# Mutations in an antibody Fv directed at a DUF721 protein

The target is a DUF721 domain-containing protein from Bacteroidota, and the sequence shown may be just one domain of it. The binder is an antibody Fv. All structures, and all verdicts on whether a mutation strengthens, weakens or maintains binding, come from computation rather than measurement.

Target sequence: MRKSNEQSLGEVIQQFIKAYKIEDKITEVQINSAWGKVMGAQIQSFTEKIVFKDKVLTVYLRSAPLREELSMARTKIIEKLNEEVKKKAVKELVFK

Starting design: VH: QVQLQQPGAELVKPGTSMKLSCKASGYTSTDALMHWVKQRPGQGLEWIGMIVPESGNTKYNENFKSKATLTVDKSSSTAYMQFSSLTSEDSAVYYCVREDVLFPGFYSSGFYWGQGTTLTVSS VL: DIVLTQSPASLAVSLGQRATISCRASESVSVLGTDQLHWYQQKPGQPPKLLIFRASNLASGIPVRFSGSGSRTDFTLTINPVEADDVATYYCHQSFYFPATFGSGTKLEIK

Predicted starting complex, target first:
């Protein structure tokens, strides 16, 4: 109960950790959704999976020609993804 | 030229499940999507979902996610849509549609429609 | 979801004249400069028939009197000159992102 106007230091730290983890999870969900919207349904359909961790987006594609084509546009794709989620979420983009 | 063969008509009772087929012929490319589309009599077109035949990847319209399951049998070049628990709201013509894509960019380059299966769900 | 608004819902055109059908998307349907917007003709009892793909590309076997134009959100199908065989319902379709969507249709009649 917060009627004493004081929380333990442990309680405050746990509230911070929960807030950061919730924000990170929201960003991960937003990036998953943004991939299809930025790249279109066809590229999304040929995407095997995506992994977003520590500001690095890794995209798994079976097509080697598609991986090469998208690698040449890496900077522009990062810009469009961050614009879609309205924050600087993606720092690096890797195709595998 | 791609040809998609669908059964012409199916008559079923409410509450049953069934599987509609779509057999492709005259085509060998792996850069394609297979879509399913619903059209009620005298009404517009409604996208159900798609499957990538080569990988099995699927995407569904949220309105159909609990109603339809898409699969492919590569050995027979046949796509399937399985319904769960049919109601009269499911009575419609169902089309399979093959979308071809082209490198570079993987943009839509063609759409080939089956003749459609008229499904009637009636007690 | 991307809503495609077709106008008019129906039109009647004299033989030999021009018919113009509009499709407006609620969001851009362009990916990397390519518009994923397509046009179909549908006659009763038949599947839709592809006329135009990616806004302006004429599908195989379609007469040059059919043409498409526009970009991003505003698209037009033009039939010039209109012939008796063109009596049908016309749909626009976006394949840009999921769920794929269709316009509500435009019914063309000869007056």
């Amino acid at each position: 109960m917060r009627k004493s106007n004081e929380q333990s230091l442990g309680e405050v730290i746990q509230q911070f950790i929960k807030a950061y983890k919730i924000e990170d999870k929201i960003t991960e969900v937003q990036i998953n959704s943004a991939w299809g919207k930025v790249m279109g349904a066809q590229i999304q359909s040929f995407t095997e999976k995506i992994v977003f961790k520590d500001k690095v987006l890794t995209v798994y594609l079976r097509s080697a020609p598609l991986r090469e084509e998208l690698s040449m546009a890496r900077t522009k794709i990062i810009e469009k993804l961050n614009e879609e989620v309205k924050k600087k979420a993606v720092k690096e983009l890797v195709f595998k | 030229q791609v040809q998609l063969q669908q059964p012409g008509a199916e008559l079923v009772k409410p509450g049953t499940s069934m599987k509609l087929s779509c057999k492709a012929s005259g085509y060998t490319s792996t850069d394609a999507l297979m879509h399913w589309v619903k059209q009620r009599p005298g009404q517009g077109l409604e996208w159900i979902g798609m499957i990538v035949p080569e990988s099995g990847n699927t995407k569904y319209n949220e309105n159909f996610k609990s109603k339809a399951t898409l699969t492919v049998d590569k050995s027979s070049s046949t796509a399937y849509m399985q319904f769960s628990s049919l109601t009269s709201e499911d009575s419609a013509v169902y089309y399979c549609v093959r979308e071809d894509v082209l490198f570079p960019g993987f943009y839509s380059s063609g759409f080939y429609w089956g003749q459609g299966t008229t499904l009637t769900v009636s007690s | 979801d991307i809503v495609l608004t077709q106008s008019p819902a129906s039109l009647a055109v004299s033989l030999g004249q021009r018919a113009t059908i509009s499709c407006r998307a609620s969001e851009s349907v362009s990916v990397l400069g390519t518009d994923q917007l397509h046009w179909y003709q549908q006659k009763p009892g038949q599947p839709p028939k592809l006329l135009i793909f990616r806004a302006s590309n004429l599908a195989s076997g379609i007469p040059v009197r059919f043409s498409g134009s526009g970009s991003r959100t505003d698209f037009t199908l033009t039939i010039n000159p209109v012939e008796a065989d063109d009596v049908a319902t016309y749909y626009c379709h976006q394949s840009f992102y999921f769920p794929a969507t269709f316009g509500s249709g435009t019914k063309l009649e000869i007056k």

The site is mostly helical. It comprises the stretch from Gly36 to Glu48, the loop residues Arg62 and Ser63, and helical residues between Pro65 and Lys80. Binder residues carry the prefix VH or VL, and unprefixed residues belong to the target. Numbering runs sequentially along each chain. Each round modifies the best design so far and is compared with it.

## Round 1: VH S55R

With VH S55R, predicted affinity is essentially unchanged. In CDR-H2, VH Ser55 only grazes Glu48 and Arg62, whereas the longer arginine hydrogen-bonds to the backbone of Ser45 and Thr47. The new bonds bring no evident advantage, and the serine stays.

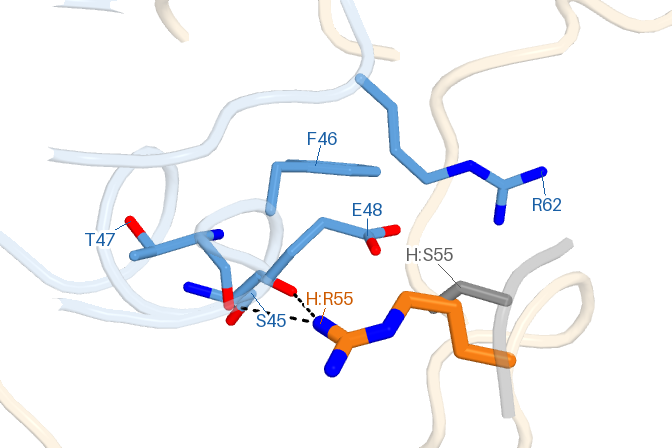
VH S55R near Ser45, Thr47, Glu48 and Arg62, with the old side chain in gray, the new one in orange and target residues in blue. The close-ups each come from a single predicted structure, whose polar contacts are dashed; some don't hold up in repeat predictions, and the text doesn't count them.

## Round 2: VH E99Q

VH E99Q ranks far lower and is discarded. VH Glu99, in CDR-H3, hydrogen-bonds to Gln42, but the variant yields no reliable model of the complex. Glutamine keeps the shape of glutamate while losing its charge, which suggests that the carboxylate itself matters.

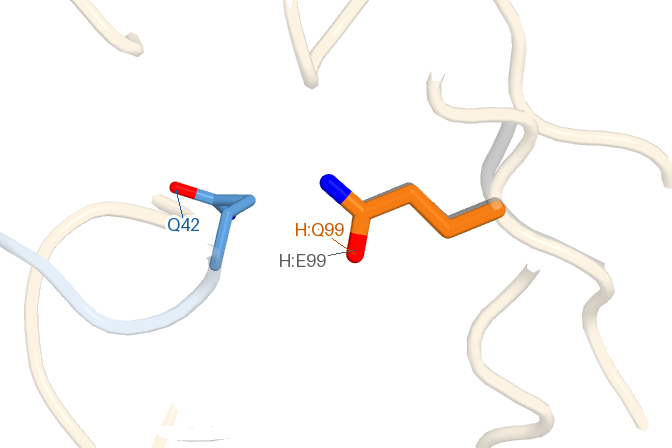
VH E99Q beside Gln42, laid onto the earlier design's pose.

## Round 3: VH E99T

Predicted affinity decreases sharply with VH E99T, and again the Fv cannot be placed with confidence. Threonine is uncharged and probably too short to reproduce the hydrogen bond to Gln42. VH Glu99 is retained.

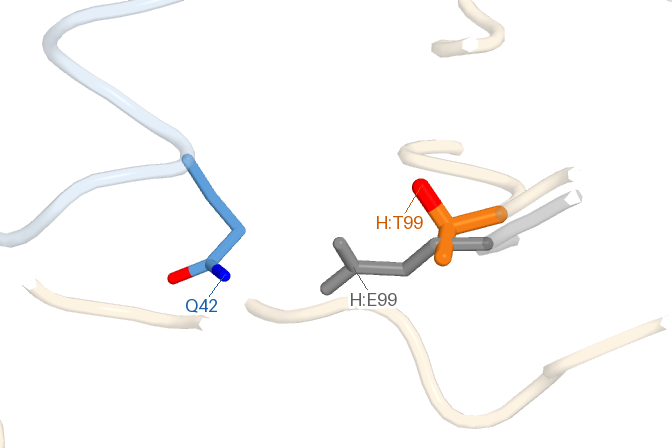
VH E99T and Gln42, shown in the earlier design's pose.

## Round 4: VH S55R/N57Y/F103I

The combination VH S55R/N57Y/F103I ranks about level with the starting design and is not adopted. VH Arg55 bonds to the Ser45 and Thr47 backbone and forms a salt bridge with Glu48. VH Tyr57 trades asparagine's bonds to that backbone for packing on Ser45, which VH Leu33 stops packing against. In CDR-H3, VH Ile103 touches both Pro65 and Leu66, where phenylalanine packed only on Pro65. Gains and losses may cancel.

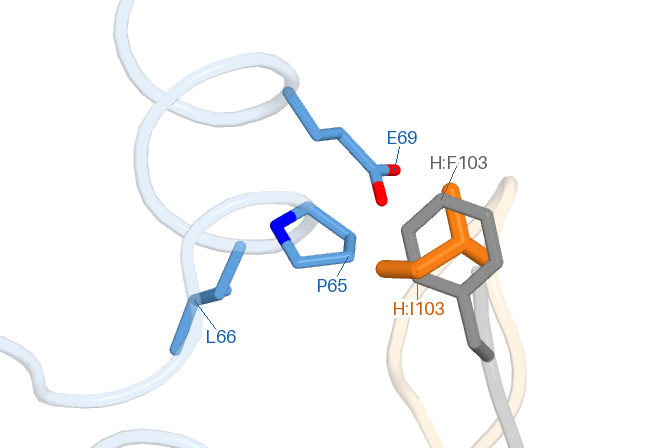
VH F103I beside Pro65, Leu66 and Glu69.

## Round 5: VH V52A/F103L and VL E27Y

Together, VH V52A/F103L and VL E27Y rank much lower, give no dependable pose and are dropped. Alanine shortens VH Val52, which packed on Ser45 and Phe46, and leucine replaces the ring that lay on Pro65. In CDR-L1, tyrosine removes the charge that paired VL Glu27 with Lys37. Any of these could contribute.

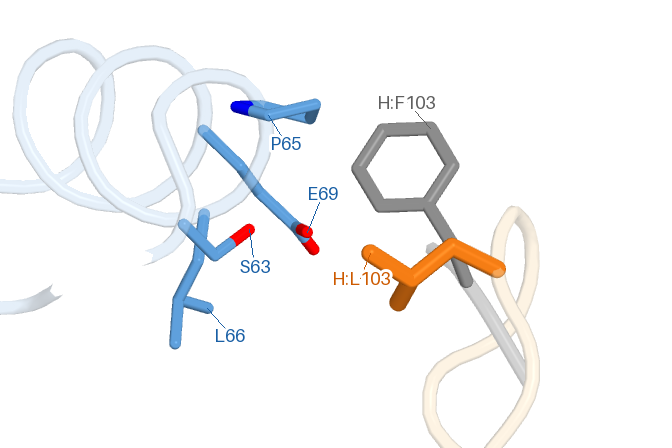
VH F103L with Ser63, Pro65, Leu66 and Glu69, overlaid on the earlier design's pose.

## Round 6: VH A32W/E99L/F103I

VH A32W/E99L/F103I also brings a large decrease in predicted affinity and is rejected, with no trustworthy pose. Tryptophan adds bulk where VH Ala32 just brushed Phe46, isoleucine alters the Pro65 contact, and leucine cannot hydrogen-bond to Gln42. Rounds 2 and 3 make the loss of VH Glu99 a plausible cause, although it is not isolated here.

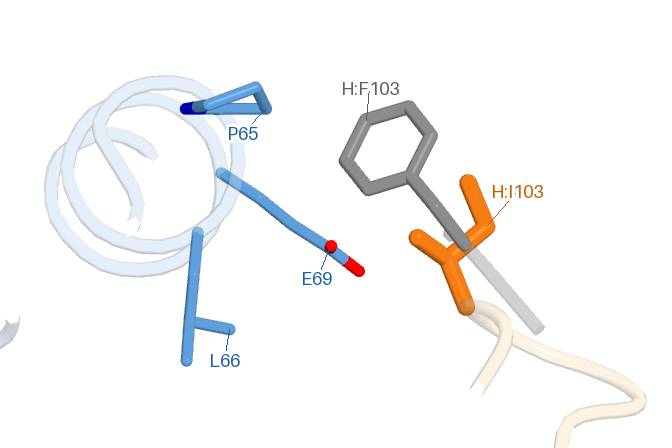
VH F103I near Pro65, Leu66 and Glu69, placed in the earlier design's pose.

## Round 7: VH F103W

VH F103W ranks higher and becomes the best design so far. Phenylalanine packed on Pro65, while the larger indole covers Leu66 too. Broader burial of this hydrophobic patch is a likely explanation. Isoleucine reached both residues in round 4 without a net gain, so ring size may matter, though other mutations cloud that comparison.

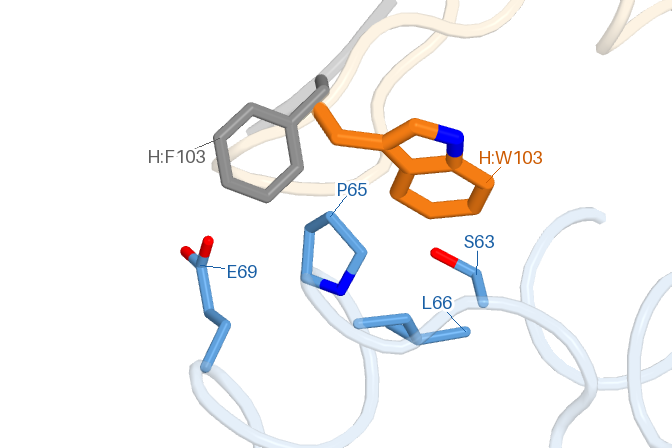
VH F103W with Ser63, Pro65, Leu66 and Glu69.

## Round 8: VL S95M

Predicted affinity decreases steeply with VL S95M, so the serine remains. In CDR-L3, VL Ser95 hydrogen-bonds to Gln42 through both backbone and side chain, whereas methionine makes only glancing contact with Ala41 and Gln42. Elsewhere, VH Leu33 gains packing on Gln42, VH Phe106 on Leu70, and VL Tyr97 bonds to the Lys37 backbone. These additions apparently cannot replace the serine's polar contacts.

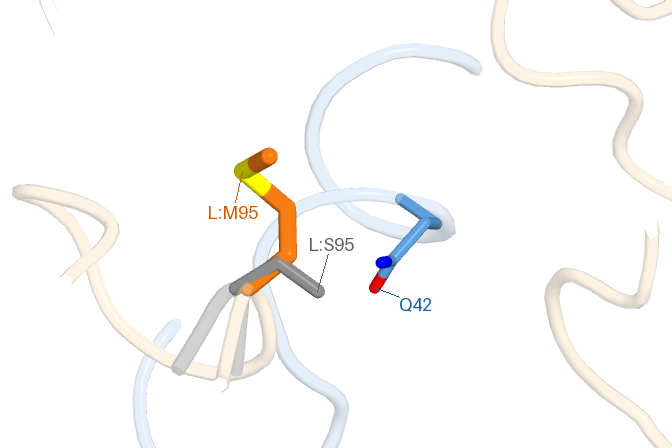
VL S95M beside Gln42.

## Round 9: VL F98W

VL F98W leaves the ranking much as it was and is not kept. VL Phe98, in CDR-L3, packs on Ala41 and Gln44. Tryptophan preserves the Ala41 contact and exchanges the other for a hydrogen bond to Ser45, seemingly an even trade.

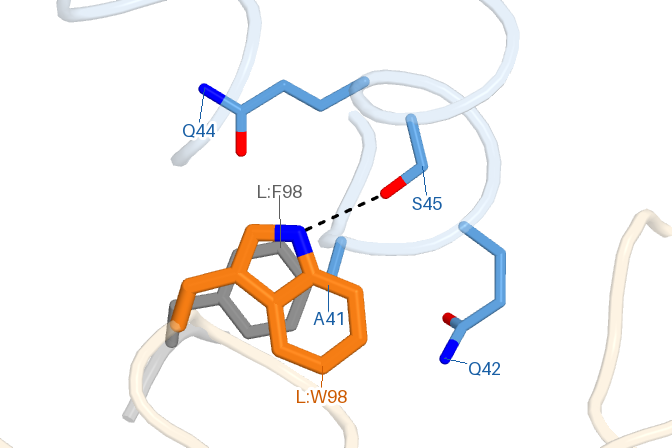
VL F98W among Ala41, Gln42, Gln44 and Ser45.

## Round 10: VH A32S

Predicted affinity holds steady with VH A32S, which is set aside. Both small side chains sit in CDR-H1 at the fringe of Phe46, and the hydroxyl finds no partner on the target. New packing of VH Phe106 on Leu70 makes no appreciable difference.

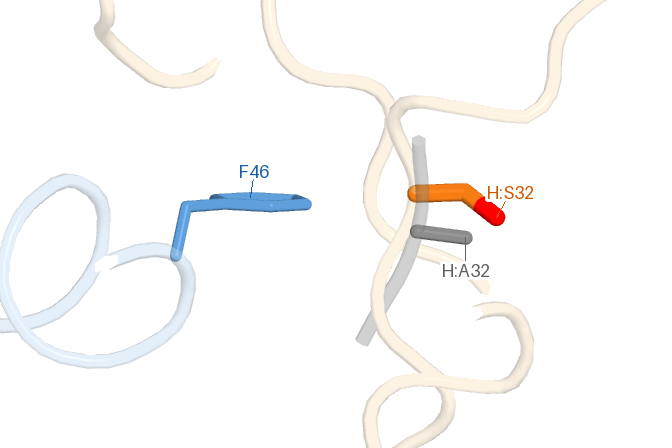
VH A32S next to Phe46.

## Round 11: VL F98Y

VL F98Y ranks about the same, and phenylalanine is retained. Tyrosine packs on Ala41 but not Gln44. Meanwhile VH Pro104 gains contact with Glu69, and VH Asp31 loses contact with Phe46. All three aromatics reach Ala41, which may explain why they appear interchangeable.

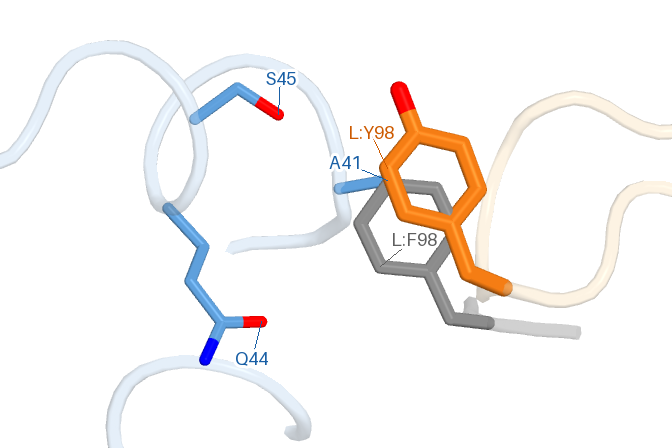
VL F98Y with Ala41, Gln44 and Ser45.

## Round 12: VL L32G

With VL L32G, the design ranks far lower and is abandoned. VL Leu32, in CDR-L1, packs on Met39, and no convincing pose emerges without it. Glycine presumably leaves the methionine uncovered and may also loosen the loop.

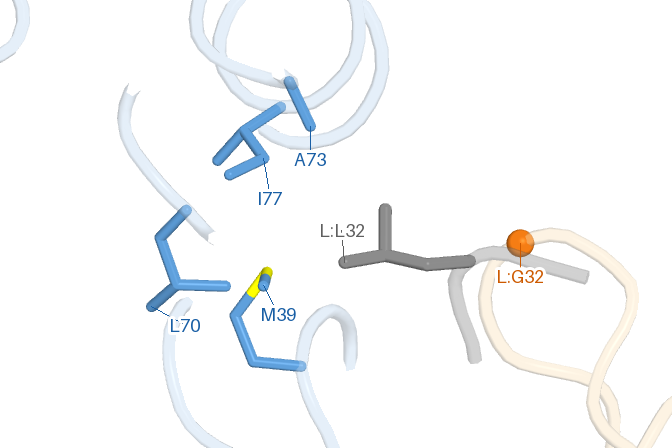
VL L32G near Met39, Leu70, Ala73 and Ile77, superposed on the earlier design's pose.

## Round 13: VH L33I and VL S95G/F96W

Combining VH L33I with VL S95G/F96W decreases predicted affinity greatly, leaves the pose uncertain and is not pursued. VH Leu33 packed on Ser45 and Phe46, while VL Phe96 lay against Gly40 and made a backbone-to-backbone hydrogen bond with Ala41. Glycine removes the VL Ser95 hydroxyl that engaged Gln42. This echoes round 8, but the reshaped hydrophobic side chains could also be responsible.

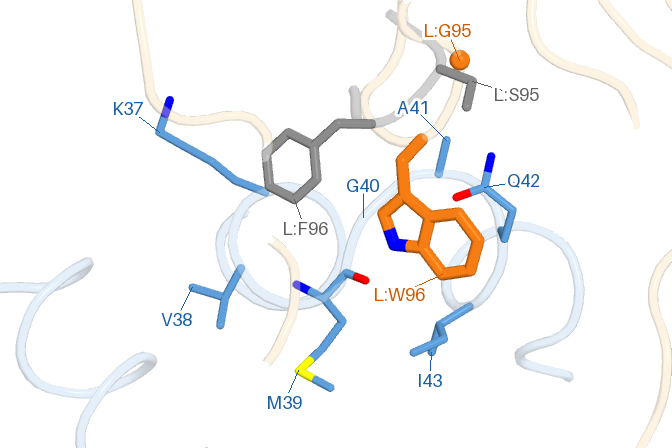
VL S95G/F96W along Lys37 to Ile43, laid onto the earlier design's pose.

## Round 14: VH D31Y/E54D and VL L32F

Predicted affinity increases with VH D31Y/E54D and VL L32F, and all three are carried forward. In CDR-H1, VH Tyr31 keeps aspartate's contact with Phe46 and adds packing and a hydrogen bond at Ser63. In CDR-H2, VH Asp54 forms a salt bridge with Arg62, which glutamate scarcely reached in the preceding best design. VL Phe32 extends the packing on Met39 to Lys80.

Nearby, VH Ser55 now packs on Arg62 and VH Asn57 bonds to Glu48, while VH Trp103 gives up Leu66 and hydrogen-bonds to Glu69. This round alone cannot apportion the credit.

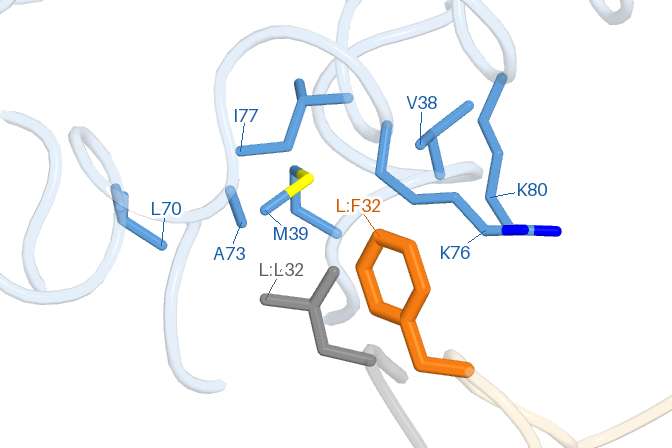
VL L32F with Val38, Met39, Lys76, Ile77 and Lys80.

## Round 15: VL Y97L

VL Y97L ranks higher and joins the best design so far. In CDR-L3, tyrosine packed on Gly36 and Lys37, whereas leucine touches only Lys37. A smaller aliphatic group may sit more comfortably against the lysine, but the contacts do not explain the gain.

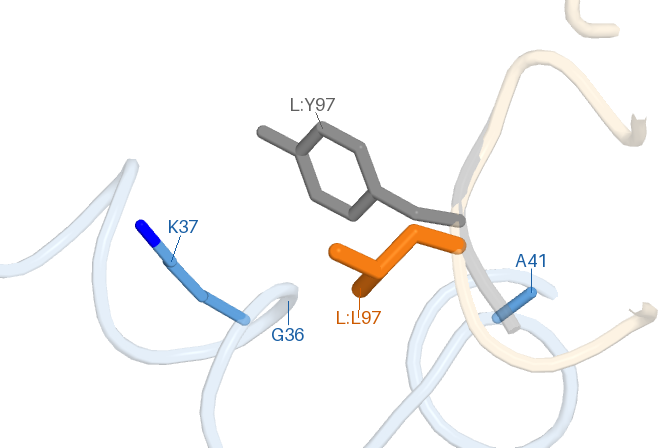
VL Y97L beside Gly36, Lys37 and Ala41.

## Round 16: VL F32L

Under the reversion VL F32L, predicted affinity decreases, so phenylalanine stays. Leucine loses Lys80 and now hardly meets Met39. This isolates one mutation from round 14 and, with round 12, suggests that the position benefits from a large hydrophobic side chain.

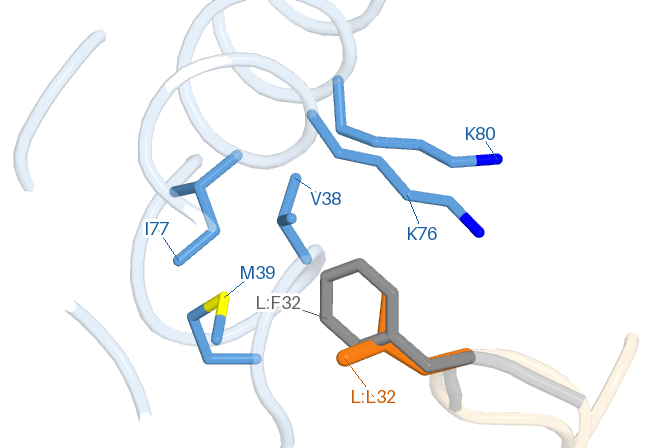
VL F32L near Val38, Met39, Lys76, Ile77 and Lys80.

## The resulting design

The best design overall carries VH D31Y/E54D/F103W and VL L32F/Y97L. It ranks far higher than the starting design, and its interface is predicted with confidence.

Final design: VH: QVQLQQPGAELVKPGTSMKLSCKASGYTSTYALMHWVKQRPGQGLEWIGMIVPDSGNTKYNENFKSKATLTVDKSSSTAYMQFSSLTSEDSAVYYCVREDVLWPGFYSSGFYWGQGTTLTVSS VL: DIVLTQSPASLAVSLGQRATISCRASESVSVFGTDQLHWYQQKPGQPPKLLIFRASNLASGIPVRFSGSGSRTDFTLTINPVEADDVATYYCHQSFLFPATFGSGTKLEIK

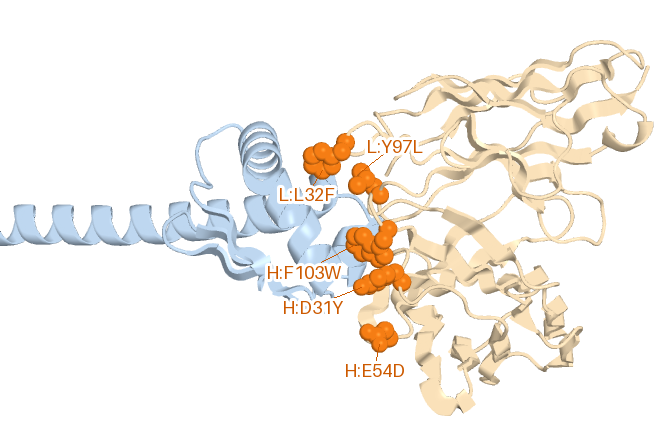
The whole final complex, with the target in pale blue, the binder in pale orange and side chains that differ from the start as orange spheres.

## What the target wants from a binder

The predictions favor precise polar contacts at Gln42, made by VH Glu99, VL Ser95 and VL Gln36. Around these they favor hydrophobic packing: VH Leu33, VH Val52 and VH Val101 on Phe46, VH Phe106 on Ile43 and Leu66, and phenylalanine at VL position 32 across Met39 and Lys80. Tryptophan is preferred at VH position 103, near Pro65, although its contacts vary between models and it is not among the final interface's main contacts. Leucine is preferred to tyrosine at VL position 97, against Lys37.

VH Tyr31 at Ser63 and VH Asp54 at Arg62 are supported only as part of a combination. VL position 98 accepts any of the three aromatics tried, and extra polar bonds from VH position 55 offer no predicted benefit. The changes to avoid are replacing VH Glu99, even with glutamine, replacing VL Ser95, and shrinking the side chain that covers Met39.